Mutating an antibody against an HTH cro/C1-type domain-containing protein

The target is an HTH cro/C1-type domain-containing protein: MWLTTEAFNVIVNRLKVYRAANGWTQQDLADRLGVTRQTIAAVENGKYSLSLKMAFDIAKAFGVQLQDVFQDADEKDK

The starting Fv, numbered sequentially along each chain (H: marks heavy, L: marks light, and target residues have no prefix): VH: QVQLQESGPGLVKPSQTLSLTCSFSGFSLSTSGGIHGWIRQPSGKGLEWLAYIGQQDRTLYNPSLKSRLTISKDTSKNQVSLKITSVTAADTAVYFCARLGVRGFDYWGQGTLVTVSS VL: DIQMTQSTSSLSASVGDRVTITCRASQRIDKNLAWYQQKPGKAVKLLIYYASNLDSGVPSRFSGSGSGTDYTLTISSLQQEDFATYFCQQEYSPYFTFGQGTKLEIK

Predicted complex (target, then binder):
């Protein structure tokens, strides 16, 4: 059943928007999350496999819900 | 069915303030996690992003226009508003409200024409 | 500011044609690019996100490609309903910018 995991598109995000609206640099957010600036850049550009814990930590840093920042590509289809 | 509807004055005189309202139906701004924005299109030209507002009234403005723009959200009326001060003929455009989803601007109003003329 | 350039403002084509619309960014945007379709009297429609992913309900004849600074939208077999204006938009920066548009006209 090799097709089931490929039915989902890239997990997209609006991390750049929430970070910019708070006036934070990538380094500022990296410091708050205990990661490198390069990691934040990779997440923002969709080049990083994000752990569930890190996703929730990001949402908490902005005071928003997880689904405000991250969305499965298929959610709009409902 | 999510729908966005712009409302504006049609005609505004130079130096006045242009006020626009976007009314939402099919979802609630108080429970929505989305980001809501304004985009304009002068006649025969491309699209220009103006501003967006998200949860907790977090805002971002187009830097070239920032001193003249104010975006706000009224969740009790299910509306997002934009004001542009000190308008000139260069502000004549069709104004769209739109919702920025995680994939992109996935819901748009039909647009409202605003003409700045004496 | 990241400028988006669509070098062709107007393109004439016939039903059944393969059409390619180009978009160039003034710096690398690492596939943070969306394509939109605008028709008179209709709401603007998101077609492509992250350079190559089709949004829900977009016909498979549409495809997107590119990397770095250079991106394309392709319609593999043009249909009557595809005559519209197409805009690219960068999302690399939270300060969004659009190309000036490419109007696709019937020949």
């Amino acid at each position: 059943m090799w097709l089931t995991t490929e039915a989902f598109n890239v997990i997209v995000n609006r991390l750049k928007v929430y970070r910019a609206a708070n006036g934070w640099t990538q380094q500022d957010l990296a410091d708050r999350l205990g990661v490198t600036r390069q990691t934040i850049a990779a997440v923002e550009n969709g080049k990083y496999s994000l752990s569930l814990k890190m996703a929730f930590d990001i949402a908490k840093a902005f005071g928003v819900q997880l689904q405000d920042v991250f969305q499965d590509a298929d959610e709009k289809d409902k | 069915q999510v729908q966005l509807q712009e409302s504006g004055p049609g005609l505004v005189k130079p130096s006045q303030t242009l006020s626009l309202t976007c009314s939402f139906s099919g979802f609630s701004l108080s429970t929505s996690g989305g980001i809501h924005g304004w985009i304009r299109q002068p006649s025969g030209k491309g699209l220009e992003w103006l501003a967006y507002i998200g949860q907790q009234d977090r805002t971002l403005y187009n830097p070239s226009l920032k001193s003249r723009l104010t975006i706000s959200k009224d969740t009790s009326k299910n509306q997002v508003s934009l004001k542009i001060t000190s308008v000139t003929a260069a502000d004549t455009a069709v104004y769209f409200c739109a919702r920025l989803g995680v994939r992109g601007f996935d819901y748009w109003g039909q647009g409202t024409l605003v003409t700045v003329s004496s | 500011d990241i400028q988006m350039t669509q070098s062709t403002s107007s393109l004439s084509a016939s039903v059944g044609d393969r059409v390619t619309i180009t978009c160039r960014a003034s710096q690398r945007i690492d596939k943070n690019l969306a394509w939109y379709q605008q028709k008179p009297g209709k709401a603007v429609k998101l077609l492509i996100y992250y350079a190559s992913n089709l949004d829900s309900g977009v016909p498979s004849r549409f495809s997107g490609s590119g990397s770095g600074t250079d991106y394309t939208l392709t319609i593999s077999s043009l249909q009557q309903e595809d005559f519209a204006t197409y805009f690219c938009q960068q999302e690399y920066s939270p300060y969004f910018t659009f190309g000036q548009g490419t109007k696709l006209e019937i020949k």

All structures and outcomes here are model predictions, so experiments might show something different.

1. Would the L:S93N variant bind the target better or worse than the starting design? Result: Worse, by prediction. L:S93 in CDR-L3 only grazes K16. The asparagine variant has no reliably modelled pose, so contacts cannot explain the drop. The starting design remains the parent, meaning the best design so far, on which the next step builds.

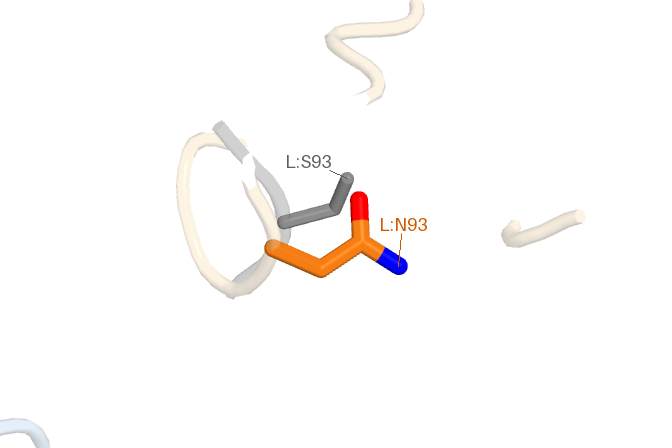
L:S93N, with the old side chain in gray and the new one in orange; target residues, blue in close-ups, are too distant to appear here. Throughout, dashed lines are the polar contacts of just the one model drawn; only those that persist from model to model count as bonds in the text.

2. Could L:N53Y weaken the interaction with the target? Result: Unlikely; it is predicted to strengthen it greatly. L:N53 in CDR-L2 makes only glancing contact with N9, whereas tyrosine lies against A73 and K78 in the target's C-terminal tail. Nearby, L:Y50 gains packing with V10 and V12, although H:R103 loses its hydrogen bond to the A73 backbone. The broad ring probably gives the tail a surface to rest on that a short amide cannot offer. L:N53Y is carried forward.

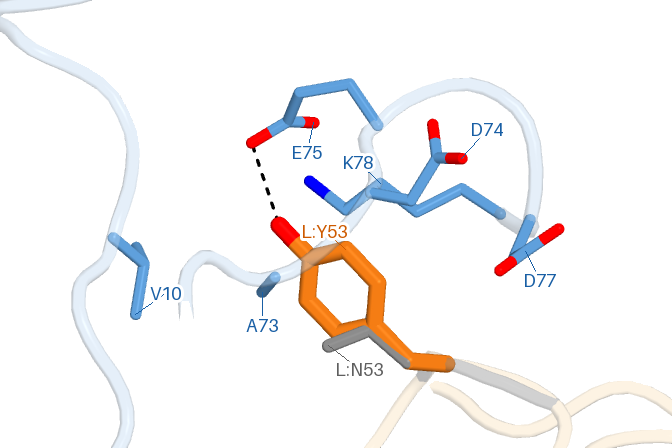
L:N53Y near target residues including V10, A73, D74 and K78, with the old binder laid onto the new pose.

3. Should L:E91Y be avoided? Result: Yes, predicted binding drops. L:E91 in CDR-L3 forms a salt bridge with R14, and its backbone hydrogen-bonds to K16. Tyrosine trades both for packing against R14, and L:Y50 loses its hydrogen bond to the N45 backbone. The missing charge need not be the cause: a bulky ring beside R14 may simply shift the neighboring contacts out of place. The parent is kept.

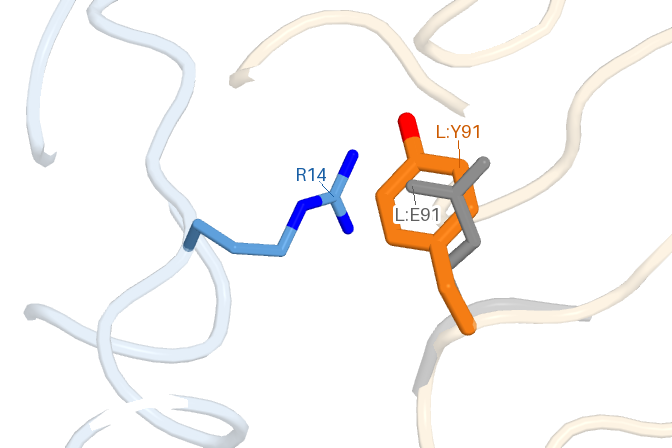
L:E91Y beside target residue R14.

4. Is binding gained or reduced with H:R58G? Result: Gained, according to the model. H:R58 in CDR-H2 rests against A21 and N22 and hydrogen-bonds to N22 and the F62 backbone, while glycine hardly reaches A21. Elsewhere, H:V102 gains packing with D68 and L:S56 gains a hydrogen bond to D77, while the contacts of L:D30 with K47, L:Y50 with N45 and L:E91 with K16 disappear. Removing the long side chain may let the antibody settle differently, so a residue with many contacts is not necessarily helping. H:R58G joins L:N53Y in the parent.

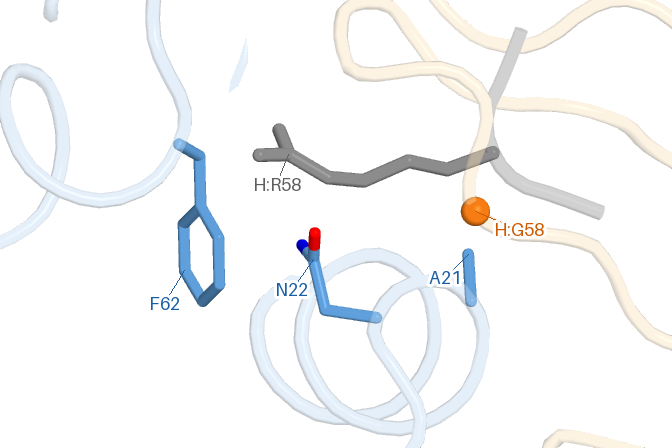
H:R58G with target residues A21, N22 and F62.

5. Would L:Y53L/L:P94L bind better or worse than the parent? Result: Far worse, by prediction. In this parent, L:Y53 lies against A73 and D74, but leucine finds no lasting contact there. In CDR-L3, L:L94 keeps the proline's contact with A20 and adds K16. H:G58 gains a backbone hydrogen bond with A21, yet H:L60 loses A20 and H:V102 loses N13 and V69. Losing the ring is a plausible cause given step 2, though the two mutations are not tested apart. Neither is kept.

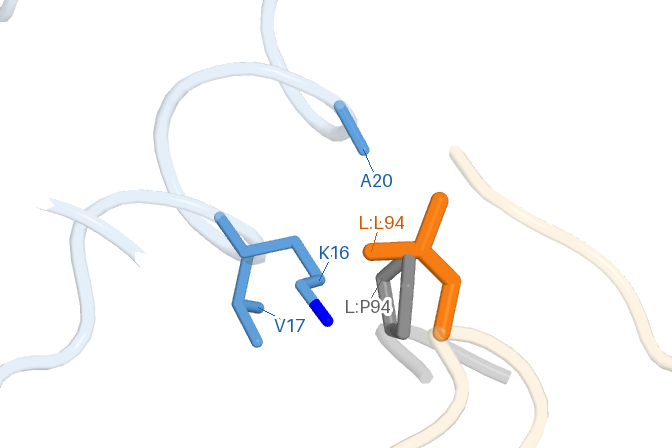
L:P94L with target residues K16, V17 and A20.

6. Could L:E91A weaken the interaction? Result: Unlikely; modelled binding stays similar. Alanine gives up the salt bridge to R14 and only brushes that residue. The charge pair therefore seems to add little overall, perhaps because pairing charges also means stripping water from them. Read alongside step 3, which uses an earlier parent, this suggests that the position accepts a small side chain more readily than a bulky one. The parent retains L:E91.

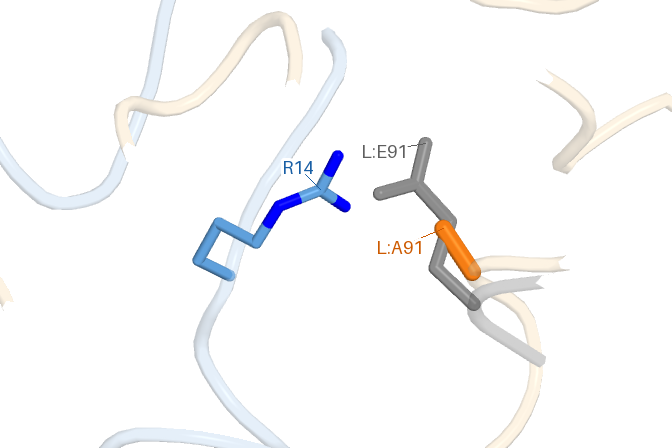
L:E91A beside target residue R14.

7. Should H:R99N be avoided? Result: Not necessarily; it is predicted to be neutral. The position belongs to CDR-H3, but neither arginine nor asparagine holds a steady contact with the target. That probably explains why a change in both length and charge matters so little. The parent is unchanged.

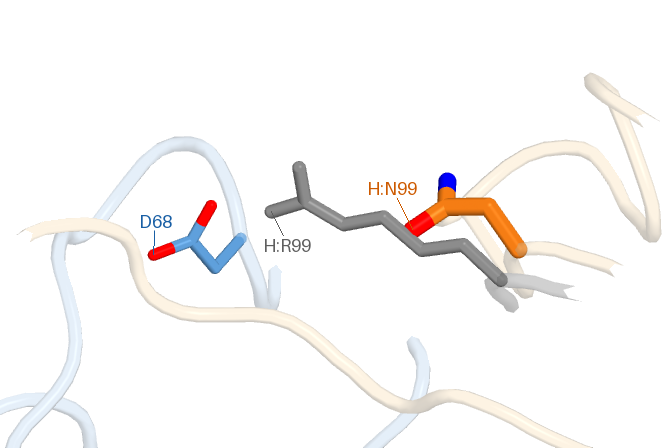
H:R99N with target residue D68.

8. Is binding gained or reduced with H:G58Q/H:L60Y? Result: Sharply reduced in the model. Both CDR-H2 positions add contacts: glutamine meets A21 and hydrogen-bonds to the F62 backbone, and tyrosine covers A20 and A21 where leucine meets only A20. However, hydrogen bonds to the tail's backbone are lost, from H:R103 to E75 and from L:Y49 to A73. Extra bulk near A20 and A21 may shift the antibody at the tail's expense. This agrees with step 4, but neither mutation can be blamed alone. Both are dropped.

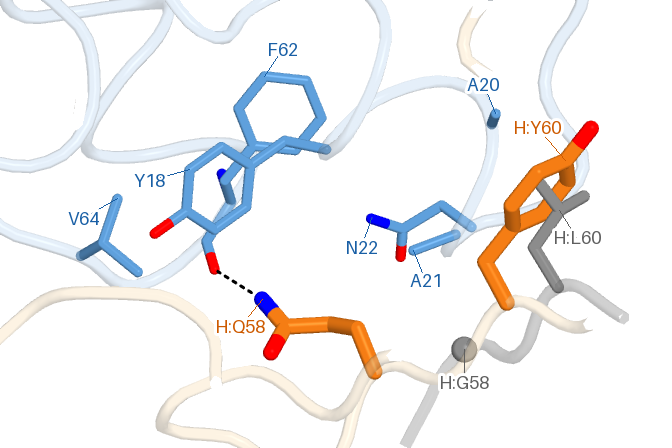
H:G58Q/H:L60Y near target residues including A20, A21, N22 and F62.

9. Would H:G104Q bind better or worse than the parent? Result: Worse, as computed. Glycine and glutamine at this CDR-H3 position both make only faint contact with R14. The losses appear elsewhere, as H:V102 stops packing against R14 and L:S56 loses its hydrogen bond to D77. Glycine fits tight spaces and allows unusual backbone angles, so it may help the loop hold its shape. H:G104 stays.

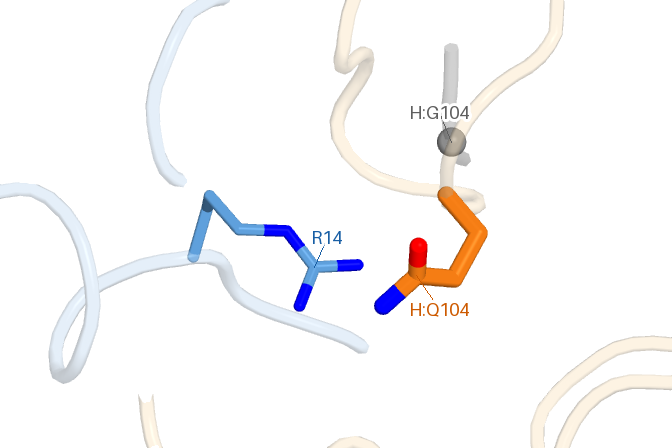
H:G104Q beside target residue R14.

10. Could H:I35L/H:V102P weaken the interaction? Result: Yes, it is expected to weaken it. In CDR-H1, leucine meets V17 and Y18 just as isoleucine does. In CDR-H3, H:V102 nestles among V12, N13, R14, D68, V69 and Q71. Proline keeps the backbone hydrogen bond to R14 but packs against only D68 and Q71. H:R103 also loses its bond to E75, and L:Y49 loses its hold on A73. The contacts point toward proline fitting less well than branched valine, though this pair cannot prove it. The parent stands.

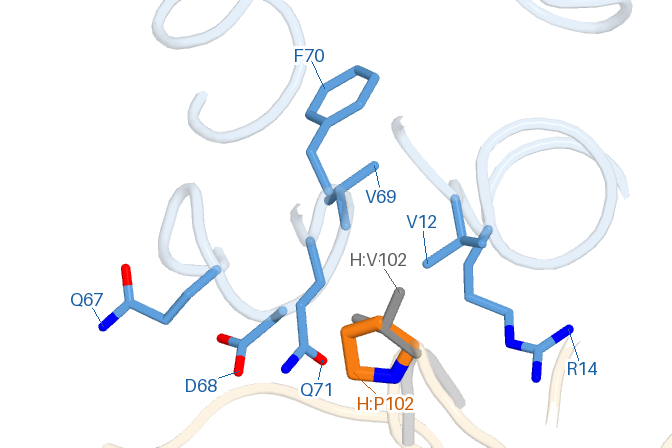
H:V102P among target residues including V12, R14, D68, V69 and Q71.

11. Should H:V102D/L:Y49M be avoided? Result: Yes, predicted binding drops steeply. The parent relies on H:V102 for extensive packing, while framework residue L:Y49 lies against A73 and hydrogen-bonds to its backbone. The variant yields no trustworthy pose, so its contacts are unknown. On chemical grounds, aspartate would put a negative charge in a snug site near D68, and methionine lacks tyrosine's ring and hydroxyl. Either could contribute, and neither is carried forward.

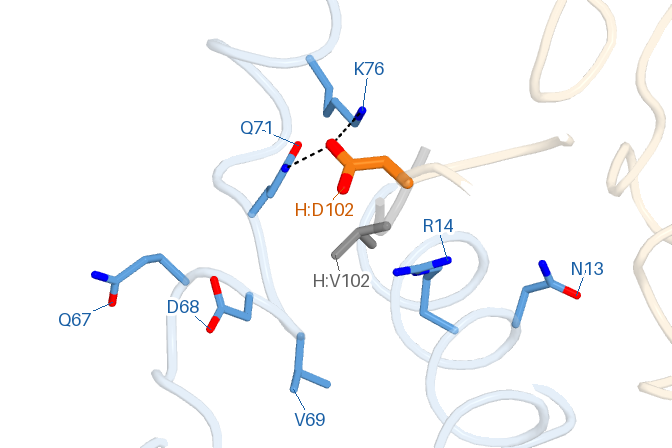
H:V102D with target residues including N13, R14, D68 and Q71.

12. Is binding gained or reduced with L:S56R? Result: Neither; the prediction is about the same. L:S56 in CDR-L2 touches D77 and hydrogen-bonds to it, whereas arginine lies against K78 instead. One contact at the end of the tail may be about as useful as another, and the acidic residues nearby bring no evident reward for a positive charge. The parent keeps serine.

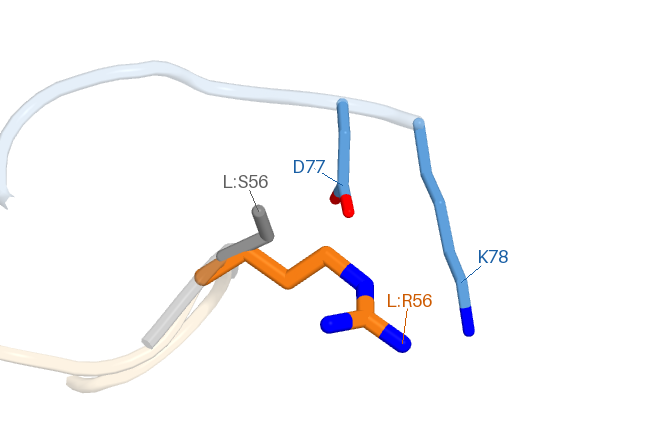
L:S56R with target residues D77 and K78.

13. Would H:G34H/L:S56T bind better or worse than the parent? Result: Neither; it is modelled as about equal. Histidine in CDR-H1 only skims Y18, as glycine does, while neighboring H:G33 gains a backbone hydrogen bond to Y18. Threonine loses the serine's hydrogen bond to D77 and scarcely touches it. The changes may offset each other or may both be minor. With step 12, this suggests that the D77 bond is dispensable. Neither mutation is kept.

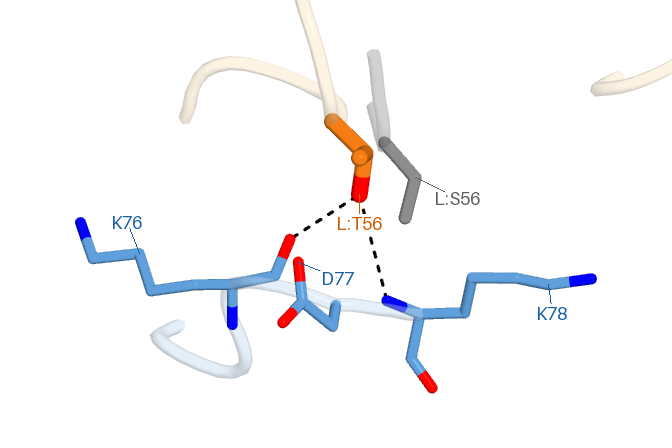
L:S56T with target residues K76, D77 and K78.

14. Could H:G54T/H:G101S weaken the interaction? Result: Unlikely; it is predicted to strengthen it. H:G54 in CDR-H2 has no stable target contact, but threonine reaches Y18. In CDR-H3, serine preserves the glycine's backbone hydrogen bond to R14. H:Q56 gains a hydrogen bond to the G63 backbone, while H:V102 loses packing with D68 and H:R103 loses a hydrogen bond to Q71. Filling space beside the Y18 ring is a plausible source of the gain, though the result belongs to the pair. Both mutations enter the parent.

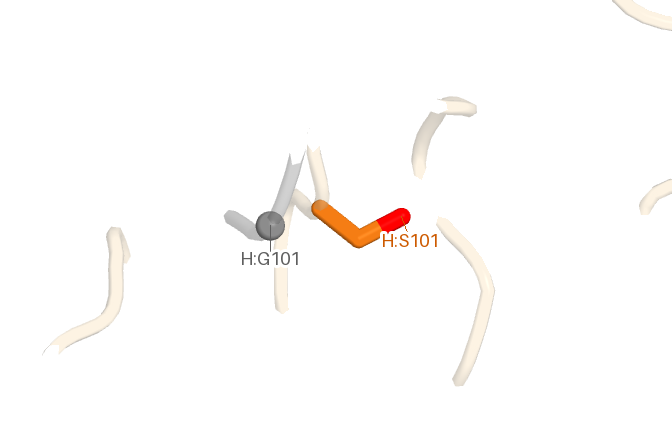
H:G101S, with no target residue close enough to be drawn.

15. Should H:I35M/H:S101E be avoided? Result: Not necessarily; the computed effect is neutral. Methionine keeps V17 and Y18 and extends to R14, while H:L100 loses its packing with R14 and V17, so one nonpolar side chain may be standing in for another. Glutamate retains the bond to R14, which comes from the backbone and may explain this position's tolerance. H:V102 regains D68 and H:R103 hydrogen-bonds to the D72 backbone, without a clear net benefit. The parent stays.

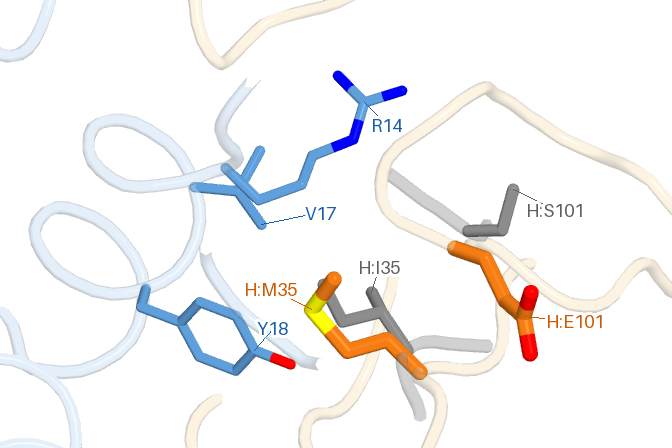
H:I35M/H:S101E with target residues R14, V17 and Y18.

The best design is the variant from step 14, which carries H:G54T/H:R58G/H:G101S/L:N53Y. Its interface is modelled with confidence, and it is predicted to bind far better than the start.

Its sequence: VH: QVQLQESGPGLVKPSQTLSLTCSFSGFSLSTSGGIHGWIRQPSGKGLEWLAYITQQDGTLYNPSLKSRLTISKDTSKNQVSLKITSVTAADTAVYFCARLSVRGFDYWGQGTLVTVSS VL: DIQMTQSTSSLSASVGDRVTITCRASQRIDKNLAWYQQKPGKAVKLLIYYASYLDSGVPSRFSGSGSGTDYTLTISSLQQEDFATYFCQQEYSPYFTFGQGTKLEIK

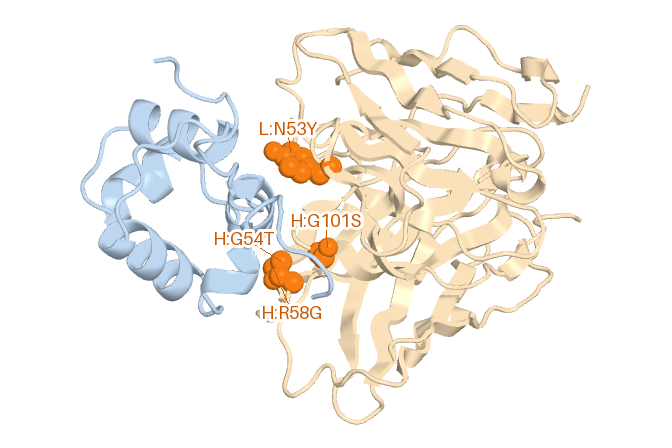
The whole final complex, with the target in pale blue, the binder in pale orange and the side chains that differ from the start as orange spheres.

The predictions favor a binder that holds R14 through the backbone of H:S101 and H:V102, with nonpolar packing from H:L100 and the compact, branched H:V102. On the helix from K16 to A21, they favor mostly nonpolar surfaces: H:I35, H:Y52, H:T54 and L:F96 around V17 and Y18, and H:L60 and L:P94 at A20. Beside A21, glycine at H:58 fares better than arginine. Tyrosines suit the other side of the site, where L:Y49 and L:Y53 meet the tail around A73 and L:Y50 covers V10 and V12.

The models tolerate the changes tried at H:34, H:99, H:101 and L:56, as well as alanine at L:91. They disfavor tyrosine at L:91, asparagine at L:93 and glutamine at H:104. On the evidence of paired mutations, they also argue against enlarging H:58 and H:60 together, placing proline or aspartate at H:102, and removing the rings at L:49 or L:53.